# Reviewing an antibody Fv against a DUF2190 family protein

The target is a DUF2190 family protein from Aurantimonadaceae, possibly one domain of it. The binder is an antibody Fv with a heavy chain (HC) and a light chain (LC). It covers a surface built from strands and loops, with a short helical stretch at one edge. Much of that surface is small and polar, rich in serine, threonine and glycine. A tryptophan and a few charged residues stand out from it. The structures and binding verdicts below were all computed; none was measured.

Target sequence: MRDFSRDIKAEQALAPAIRVGSATGGGVDRLGFEALTFAIHAGDWTDGTHTVSADHSDDGTTWESIPADQIIGAFPVVSAVGAENTITMVGYIGDRRYVRAKSTVTGSPVTGAAIGISVLLGRAHSRPVAA

Starting binder, both chains: VH: QVQLQQSGAELVKPGASVKLSCKASGYDFTKFGMYWVKQRPGQGLEWIGEIYPDRDKTNFNEKFKSKATLTVDKSSSTAYMQLSSLTSEDSAVYYCTRLAVPSYWGQGTLVTVSA VL: DIQMTQSPASLSVSVGETVTITCRASENVGDQLAWYQQKQGKSPQLLVYAADDLADGVPSRFSGSGSGTQYSLKINSLQSEDFGSYYCQHDLKGSITFGGGTKLEIK

A model of the two together, with the target as the first chain:
Amino acid sequence: MRDFSRDIKAEQALAPAIRVGSATGGGVDRLGFEALTFAIHAGDWTDGTHTVSADHSDDGTTWESIPADQIIGAFPVVSAVGAENTITMVGYIGDRRYVRAKSTVTGSPVTGAAIGISVLLGRAHSRPVAA
Amino acid sequence: QVQLQQSGAELVKPGASVKLSCKASGYDFTKFGMYWVKQRPGQGLEWIGEIYPDRDKTNFNEKFKSKATLTVDKSSSTAYMQLSSLTSEDSAVYYCTRLAVPSYWGQGTLVTVSA
Amino acid sequence: DIQMTQSPASLSVSVGETVTITCRASENVGDQLAWYQQKQGKSPQLLVYAADDLADGVPSRFSGSGSGTQYSLKINSLQSEDFGSYYCQHDLKGSITFGGGTKLEIK
Repeated sequence: MRDFSRDIKAEQALAPAIRVGSATGGGVDRLGFEALTFAIHAGDWTDGTHTVSADHSDDGTTWESIPADQIIGAFPVVSAVGAENTITMVGYIGDRRYVRAKSTVTGSPVTGAAIGISVLLGRAHSRPVAA
Repeated sequence: QVQLQQSGAELVKPGASVKLSCKASGYDFTKFGMYWVKQRPGQGLEWIGEIYPDRDKTNFNEKFKSKATLTVDKSSSTAYMQLSSLTSEDSAVYYCTRLAVPSYWGQGTLVTVSA
Repeated sequence: DIQMTQSPASLSVSVGETVTITCRASENVGDQLAWYQQKQGKSPQLLVYAADDLADGVPSRFSGSGSGTQYSLKINSLQSEDFGSYYCQHDLKGSITFGGGTKLEIK
């Protein structure tokens, strides 16, 4: 197979934006999928500290921070030139139905940073994955 | 362990200048901004300004732009704040802090301006 | 700049009581609101960030709430180690402003 676009579903977890303030994404429902990965895209950084994290939920309304032992990799902190223009992949090995991504901003940036986050869902129970 | 170790207390005369230091350890100093906060005795907290070491960029509370100068020495992982033209209004505890999540604060430096 | 009005300025309460401290901003600060605790003679410590997220290691008896211009810190079942000063703080629009503080005294 030379393509896997039909094997995964991408959801926007946190819309791409130039951020000077904190934002919390909408819940992403993993129903029908066995695998879940966050893809964090950092664009240009100028100022502020941008801390990426995620929550999980059984019902989509009551949220808890994802424990560190349920992630693969580390969520990035974007607060220096070396962190800009990167993509970071973070796996979720927990069993909760819903996840959401967050970007917490401290230090009161004037210009901020470009941050966007997708959730990639794989190992679908039915294939090909519906659009 | 992240630590911010500040320089010792200062007793200075009106009109003088003082340079306070904040030595960081336990993390990459160039990856985070360093912030300075003033607290007068029995009063609340005031933000002074911030410096981003790897970009050599500063932002200031307008109230403190002419009072404070922020610099860093990347080789020693140390941030500095110089306060100029000291008056009794400058007598306070000064904190350095990495205002992030989690946040880390130095222990504070007492500056006393006395004739 | 955004003004932060914190109330009450001081409060005397007994162990086991529930305390609510409020913070009003002069304009919408969204999720750019934090709460700090400062014990006598110590540096401030972060309790709550992003209005309602509890910092690591902070007991669950603390909670933050609010949105827009009005925010609260609640302490359920107050403990003797909770006395000290509490500050709200925003970091929006290129500035960082703290509330005037609430001194919490335990009797």

Residues are numbered sequentially along each chain as shown, not by an antibody scheme.

In the starting model, the heavy chain covered the target's W45 to T49 and S79 to V81. HC Y52 packed on W45, D47 and G48, while HC R55 paired with E84. The light chain held the 104 to 108 stretch and reached S22 and K102. Each trial below was made on the reference, meaning the best design so far, and compared with it.

## Trial 1: LC D31S and LC Q32Y

Both mutations fell in CDR-L1. LC D31 made only slight contact with the target's S22 and T24. LC Q32 did much more: it packed on G21 and S22, and its side chain hydrogen-bonded to S22 and to the backbone of S22 and V105.

Affinity after D31S and Q32Y was predicted to stand far below that of the reference, which stayed unchanged. The model no longer placed the binder reliably, so there were no new contacts to read. A likely factor is that tyrosine, larger than glutamine and without its amide, could not replace that hydrogen-bonding set, though the trial did not separate the two mutations.

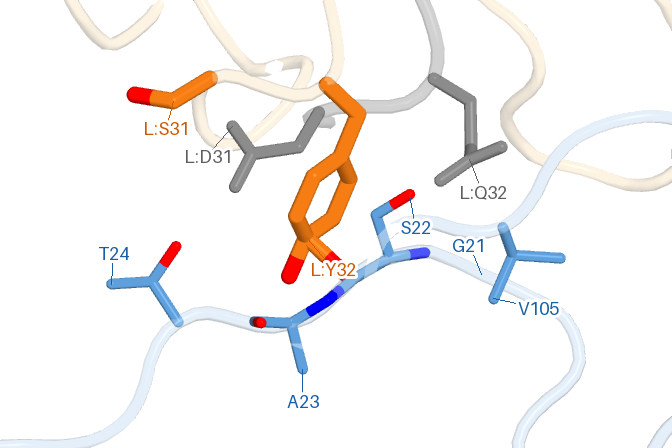
LC D31S and Q32Y, old side chains in gray and new ones in orange, with the target's G21, S22, A23, T24 and V105 in blue. Only one of the repeated predictions is pictured each time, with dashes for its possible hydrogen bonds; the text goes by what most predictions agree on, which may be fewer bonds.

## Trial 2: HC D54P and LC Y49W

HC D54, in CDR-H2, packed on the target's A80 and hydrogen-bonded through its side chain to the backbone of V81. LC Y49, a framework residue, packed on T104.

With D54P and Y49W applied, the binder was predicted to bind the target far less strongly, and the reference was kept. No trustworthy placement emerged for the pair. Proline has no side-chain hydrogen-bonding group, so loss of the V81 bond probably contributed. The share owed to the bulkier tryptophan is unknown.

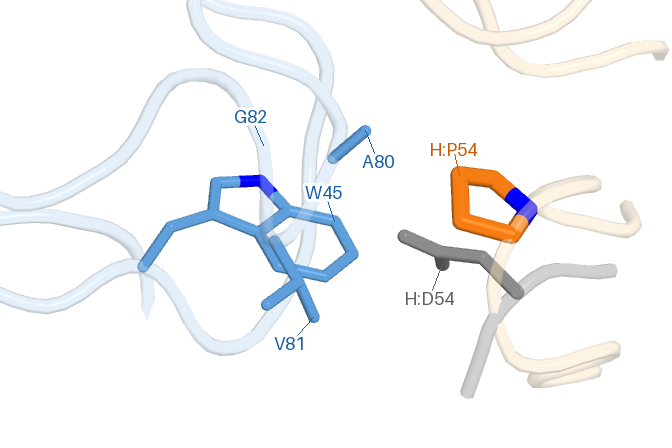
HC D54P, with the target's W45, A80, V81 and G82.

## Trial 3: HC D54V and HC R55F

These neighbors sat in CDR-H2. HC D54 had the A80 and V81 contacts just described. HC R55 packed on the target's W45, hydrogen-bonded to its backbone and formed a salt bridge with E84.

With D54V and R55F applied, binding to the target was presumably much reduced, by prediction, and the reference did not change. The modelled complex lost its definition, leaving the new side chains without dependable contacts. Both replacements were hydrophobic and could not make the polar side-chain bonds of the originals, which may explain the drop. Neither mutation can be blamed alone.

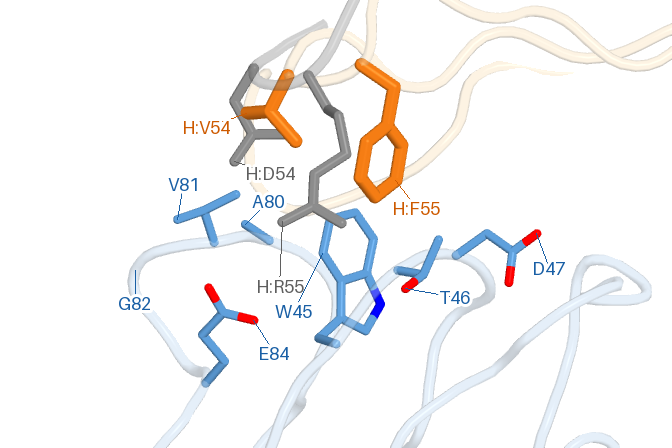
HC D54V and R55F laid onto the earlier design's pose, with the target's W45, T46, D47, A80, V81, G82 and E84.

## Trial 4: HC A100G and LC G94P

HC A100, in CDR-H3, lightly touched the target's T49 and T106. LC G94, in CDR-L3, made a backbone hydrogen bond to S108.

The A100G and G94P variant was predicted to lose a great deal of affinity, so it was not carried forward. Its position on the target could not be modelled with confidence. Proline lacks the backbone N–H that glycine has and is far more rigid, so it may have disturbed the loop at S108. The effect of A100G was not isolated.

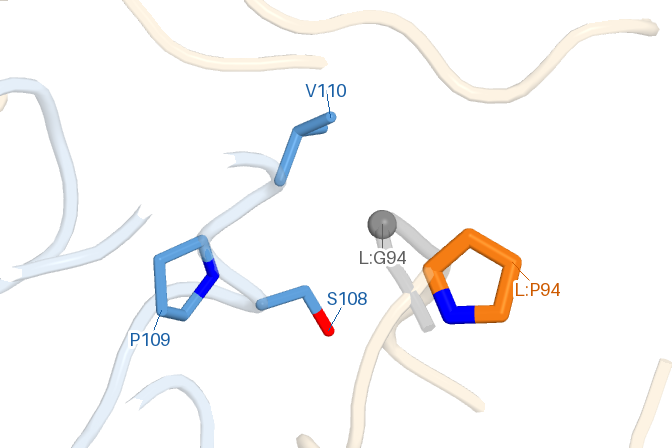
LC G94P, with the target's S108, P109 and V110.

## Trial 5: HC K31S, HC F32Y and HC D54S

HC K31 and F32 belonged to CDR-H1. K31 gave a backbone hydrogen bond to the target's S79, and F32 packed on T49 and V77. HC D54, in CDR-H2, packed on A80 and hydrogen-bonded to the backbone of V81.

My guess, resting on the predictions, is that K31S, F32Y and D54S together strengthened binding. The gain was plain, and this triple variant became the reference. S31 kept the backbone bond to S79, Y32 kept the packing on T49 and V77, and S54 kept its V81 bond while packing on both A80 and V81. Elsewhere, HC N59 gained a hydrogen bond to D47. The new residues apparently suited this small, polar surface without the charges of K31 and D54, but the gain cannot be divided among them.

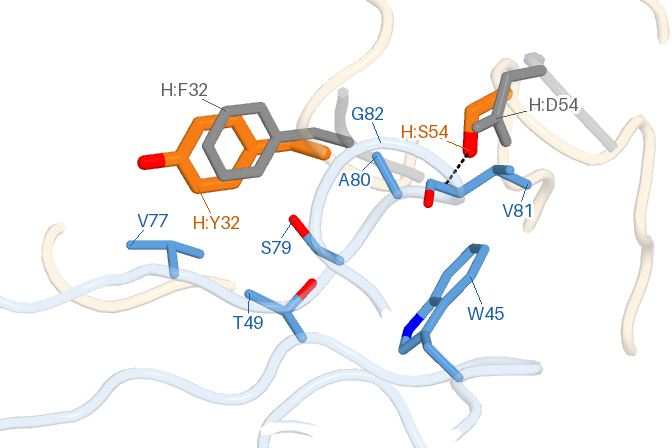
HC F32Y and D54S, with the target's W45, T49, V77, S79, A80, V81 and G82.

## Trial 6: LC I96M

LC I96, in CDR-L3, packed on the target's G107 and S108.

The binder was changed by I96M, and what followed for binding was, by prediction, no net effect. The reference stayed. M96 kept only a slight contact with S108, and LC D91 lost its packing there. In exchange, HC W47 and HC E50 packed on S108, and the E50 side chain hydrogen-bonded to its backbone. These gains probably offset the losses.

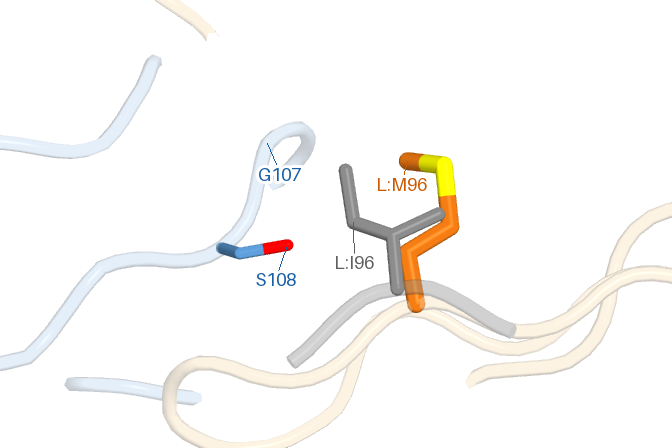
LC I96M, with the target's G107 and S108.

## Trial 7: LC I96L

The same isoleucine, with the same packing on the target's G107 and S108, was replaced by leucine.

Affinity after I96L was predicted to stand level with that of the reference, which was kept. L96 packed on G107 but not S108. HC W47 and E50 again took up contacts with S108, while LC D91 lost its packing there and HC K57 lost its packing on D47. As with methionine, neighboring residues seem to have compensated.

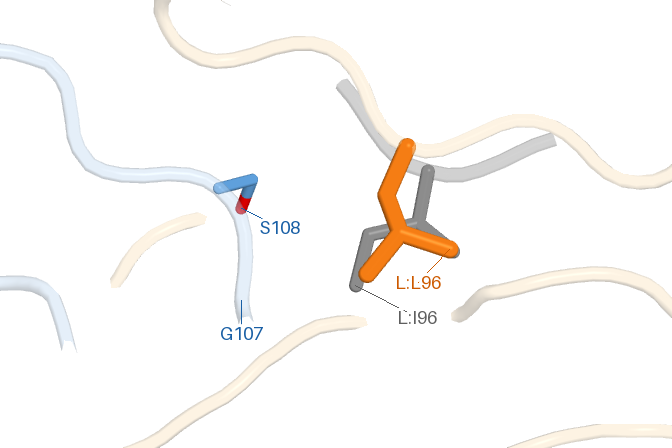
LC I96L, with the target's G107 and S108.

## Trial 8: HC L99K

HC L99, in CDR-H3, made a backbone hydrogen bond to the target's T106. No side-chain contact with the target was recorded.

With L99K applied, the binder was predicted to bind far less strongly, and the reference stood. The model gave no dependable arrangement of the two proteins. The contacts do not explain this, because the recorded bond came from the backbone. One inference is that a long, charged lysine was poorly tolerated where a hydrophobic side chain had been.

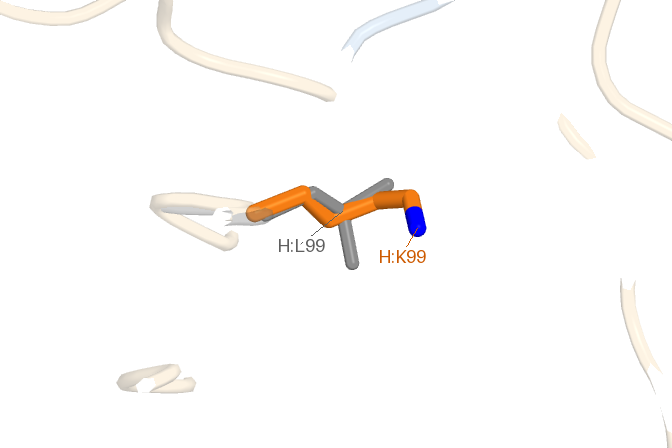
HC L99K laid onto the earlier design's pose, with no target residue close enough to be drawn.

## Trial 9: HC T30V, HC Y52H and LC G94A

HC T30, in CDR-H1, lightly touched the target's A80. HC Y52, in CDR-H2, packed on W45, D47 and G48, with a side-chain hydrogen bond to the backbone of G48. LC G94 in the reference made slight contact with S108, P109 and V110.

With T30V, Y52H and G94A applied, binding to the target was presumably much reduced, again by prediction. The reference remained in place. No settled interface was modelled. Histidine has a smaller aromatic side chain than tyrosine, so weaker cover over W45 is a plausible contributor, but three mutations came together and none can be singled out.

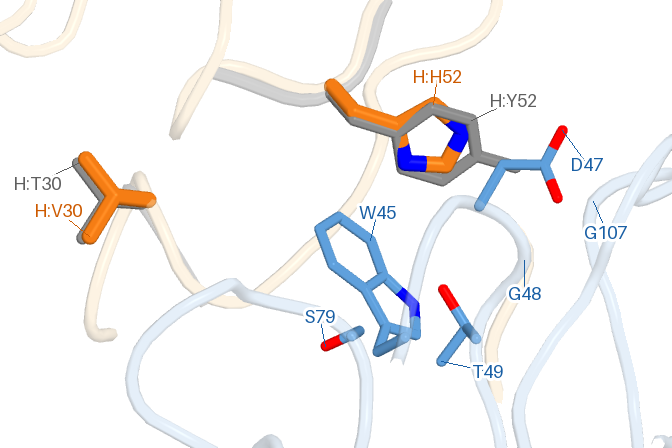
HC T30V and Y52H laid onto the earlier design's pose, with the target's W45, D47, G48, T49, S79 and G107.

## Trial 10: LC Y49S

LC Y49, in the framework, packed on the target's T104.

The Y49S variant was predicted to keep its affinity, and the reference was unchanged. S49 made only slight contact with T104, as expected of so small a side chain. HC V101 gained packing on T51, which may have made up the difference.

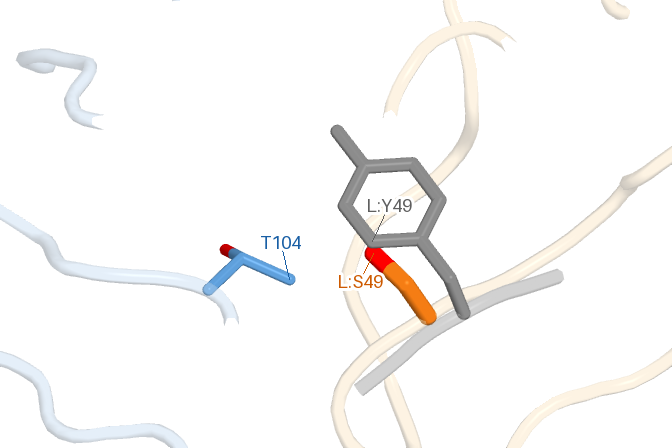
LC Y49S, with the target's T104.

## Trial 11: HC S54K, HC L99S and LC D53K

HC S54 packed on the target's A80 and V81 and hydrogen-bonded to the backbone of V81. HC L99 supplied the backbone bond to T106. LC D53, in CDR-L2, formed a salt bridge with K102.

My guess, following the prediction, is that S54K, L99S and D53K together weakened binding severely. The reference was retained. No firm pose came out of the modelling. D53K set a positive charge where one had paired with the positive K102, so repulsion probably played a part. How much the other two mutations cost is unresolved.

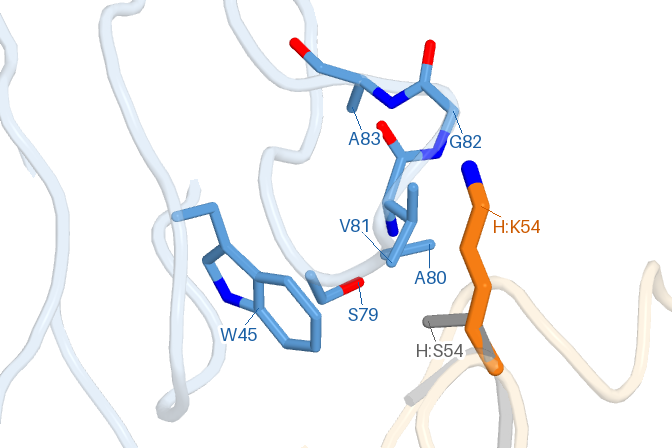
HC S54K laid onto the earlier design's pose, with the target's W45, S79, A80, V81, G82 and A83.

## Trial 12: LC D31L

LC D31, in CDR-L1, had no steady contact with the target in the reference.

The binder was changed by D31L alone, and what followed for binding was a large predicted enhancement. This variant became the reference. L31 packed on the target's S22 and A23. The likely reason is that a hydrophobic side chain found contact there where a charged one had found none.

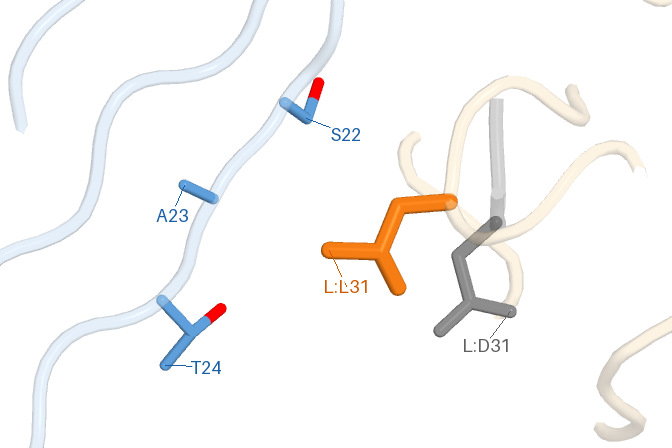
LC D31L, with the target's S22, A23 and T24.

## Trial 13: LC Y49V and LC S95V

LC Y49 packed on the target's T104. LC S95, in CDR-L3, made a backbone hydrogen bond to S108.

Affinity after Y49V and S95V was predicted to stand plainly above that of the reference, and the pair was carried forward. V49 still packed on T104, and V95 kept its backbone bond to S108. HC R55 lost its packing on T46. These contacts do not explain the improvement, nor do they show which valine mattered more.

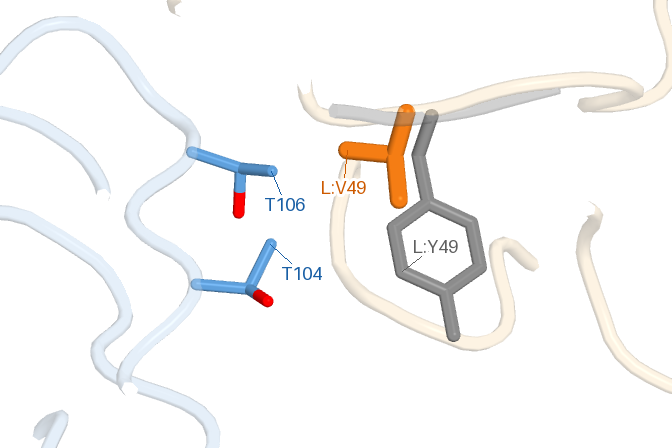
LC Y49V, with the target's T104 and T106.

## Trial 14: LC I96S

LC I96 packed on the target's G107 and S108, as before.

With I96S applied, the binder was predicted to bind just as strongly, so the reference held. S96 made slight contact with S108. HC W47 gained packing on S108 and HC E50 on G107. HC G33 took over the backbone bond to S79 from HC S31, while HC Y32 lost its packing on T49 and LC D91 its bond to the backbone of G107. Gains and losses appear to have balanced.

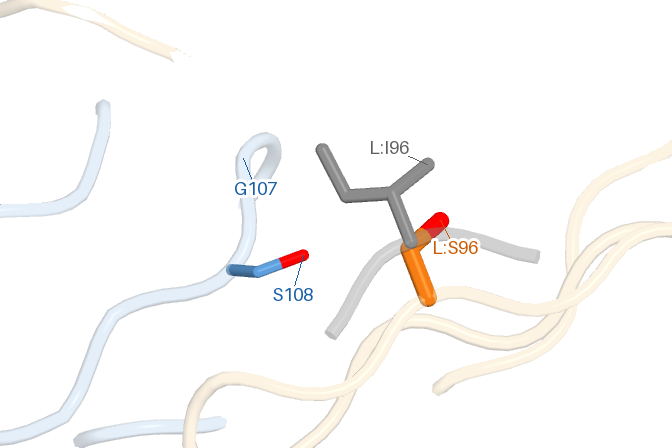
LC I96S, with the target's G107 and S108.

## Trial 15: HC R55L, HC L99I and HC V101L

HC R55 packed on the target's W45 and V81, hydrogen-bonded to the backbone of W45 and paired with E84. In CDR-H3, HC L99 gave its backbone bond to T106, and HC V101 lightly touched T51, T104 and T106.

With R55L, L99I and V101L applied, binding was presumably maintained, according to the prediction, and the reference did not change. L55 kept the packing but lost the polar bonds. I99 kept its backbone bond and packed on T106, L101 packed on T51 and T104, and HC Y35 gained a bond to the backbone of G107. HC S31 lost its bond to S79, Y32 its packing on T49, and S54 its packing on V81. The added hydrophobic contact may have offset the lost polar contacts.

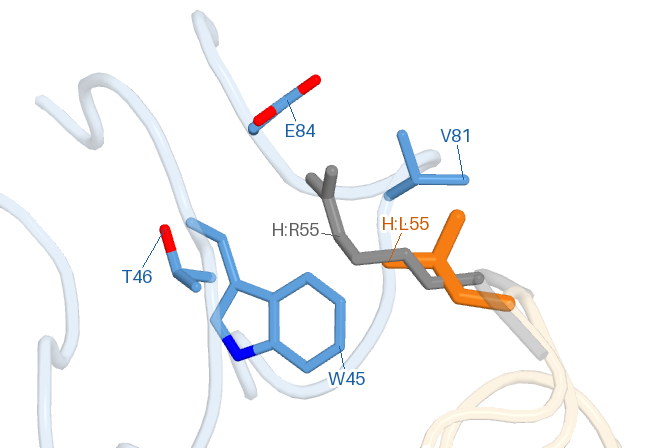
HC R55L, with the target's W45, T46, V81 and E84.

## The final design

The best design was the one adopted in trial 13. It carried HC K31S, F32Y and D54S with LC D31L, Y49V and S95V, and its predicted binding was far stronger than the starting binder's.

Final binder, both chains: VH: QVQLQQSGAELVKPGASVKLSCKASGYDFTSYGMYWVKQRPGQGLEWIGEIYPSRDKTNFNEKFKSKATLTVDKSSSTAYMQLSSLTSEDSAVYYCTRLAVPSYWGQGTLVTVSA VL: DIQMTQSPASLSVSVGETVTITCRASENVGLQLAWYQQKQGKSPQLLVVAADDLADGVPSRFSGSGSGTQYSLKINSLQSEDFGSYYCQHDLKGVITFGGGTKLEIK

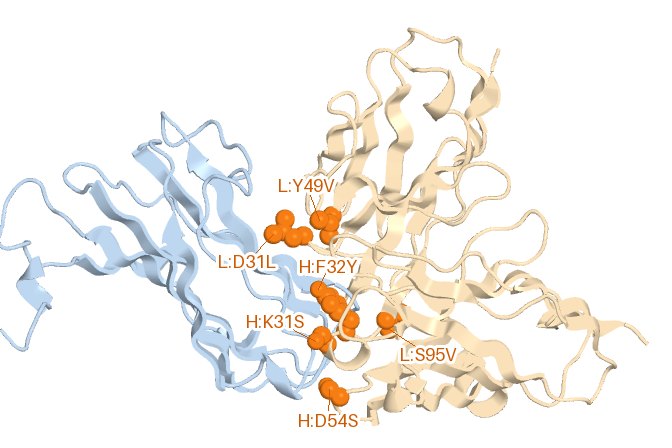
The whole final complex, with the target in pale blue, the binder in pale orange and the side chains that differ from the start as orange spheres.

## What this target wants from a binder

The clearest lesson is at LC 31, where the predictions favor a hydrophobic side chain against the target's S22 and A23. Leucine alone brought a large gain. Beside it, LC Q32 is worth keeping for its bonds to S22 and V105, although its only replacement was tested together with D31S.

In CDR-H2, the predictions favor a small polar residue at HC 54, facing A80 and V81. Serine was part of a winning set, while proline, valine and lysine each appeared in failed combinations. HC Y52 makes broad contact with W45, D47 and G48 and is best left aromatic, with tyrosine the safe choice. HC R55 makes good polar contacts with W45 and E84, yet leucine was tolerated alongside two other changes, so the arginine does not look indispensable.

At HC 99, the predictions favor a hydrophobic residue and warn against lysine, which failed alone. LC 49 needs no large aromatic: serine was neutral, and valine belonged to an improved pair. LC 96 is permissive, since methionine, leucine and serine all came out level. LC G94 is better left as glycine, and LC D53 as an acid facing K102, though both cautions rest on combined mutations.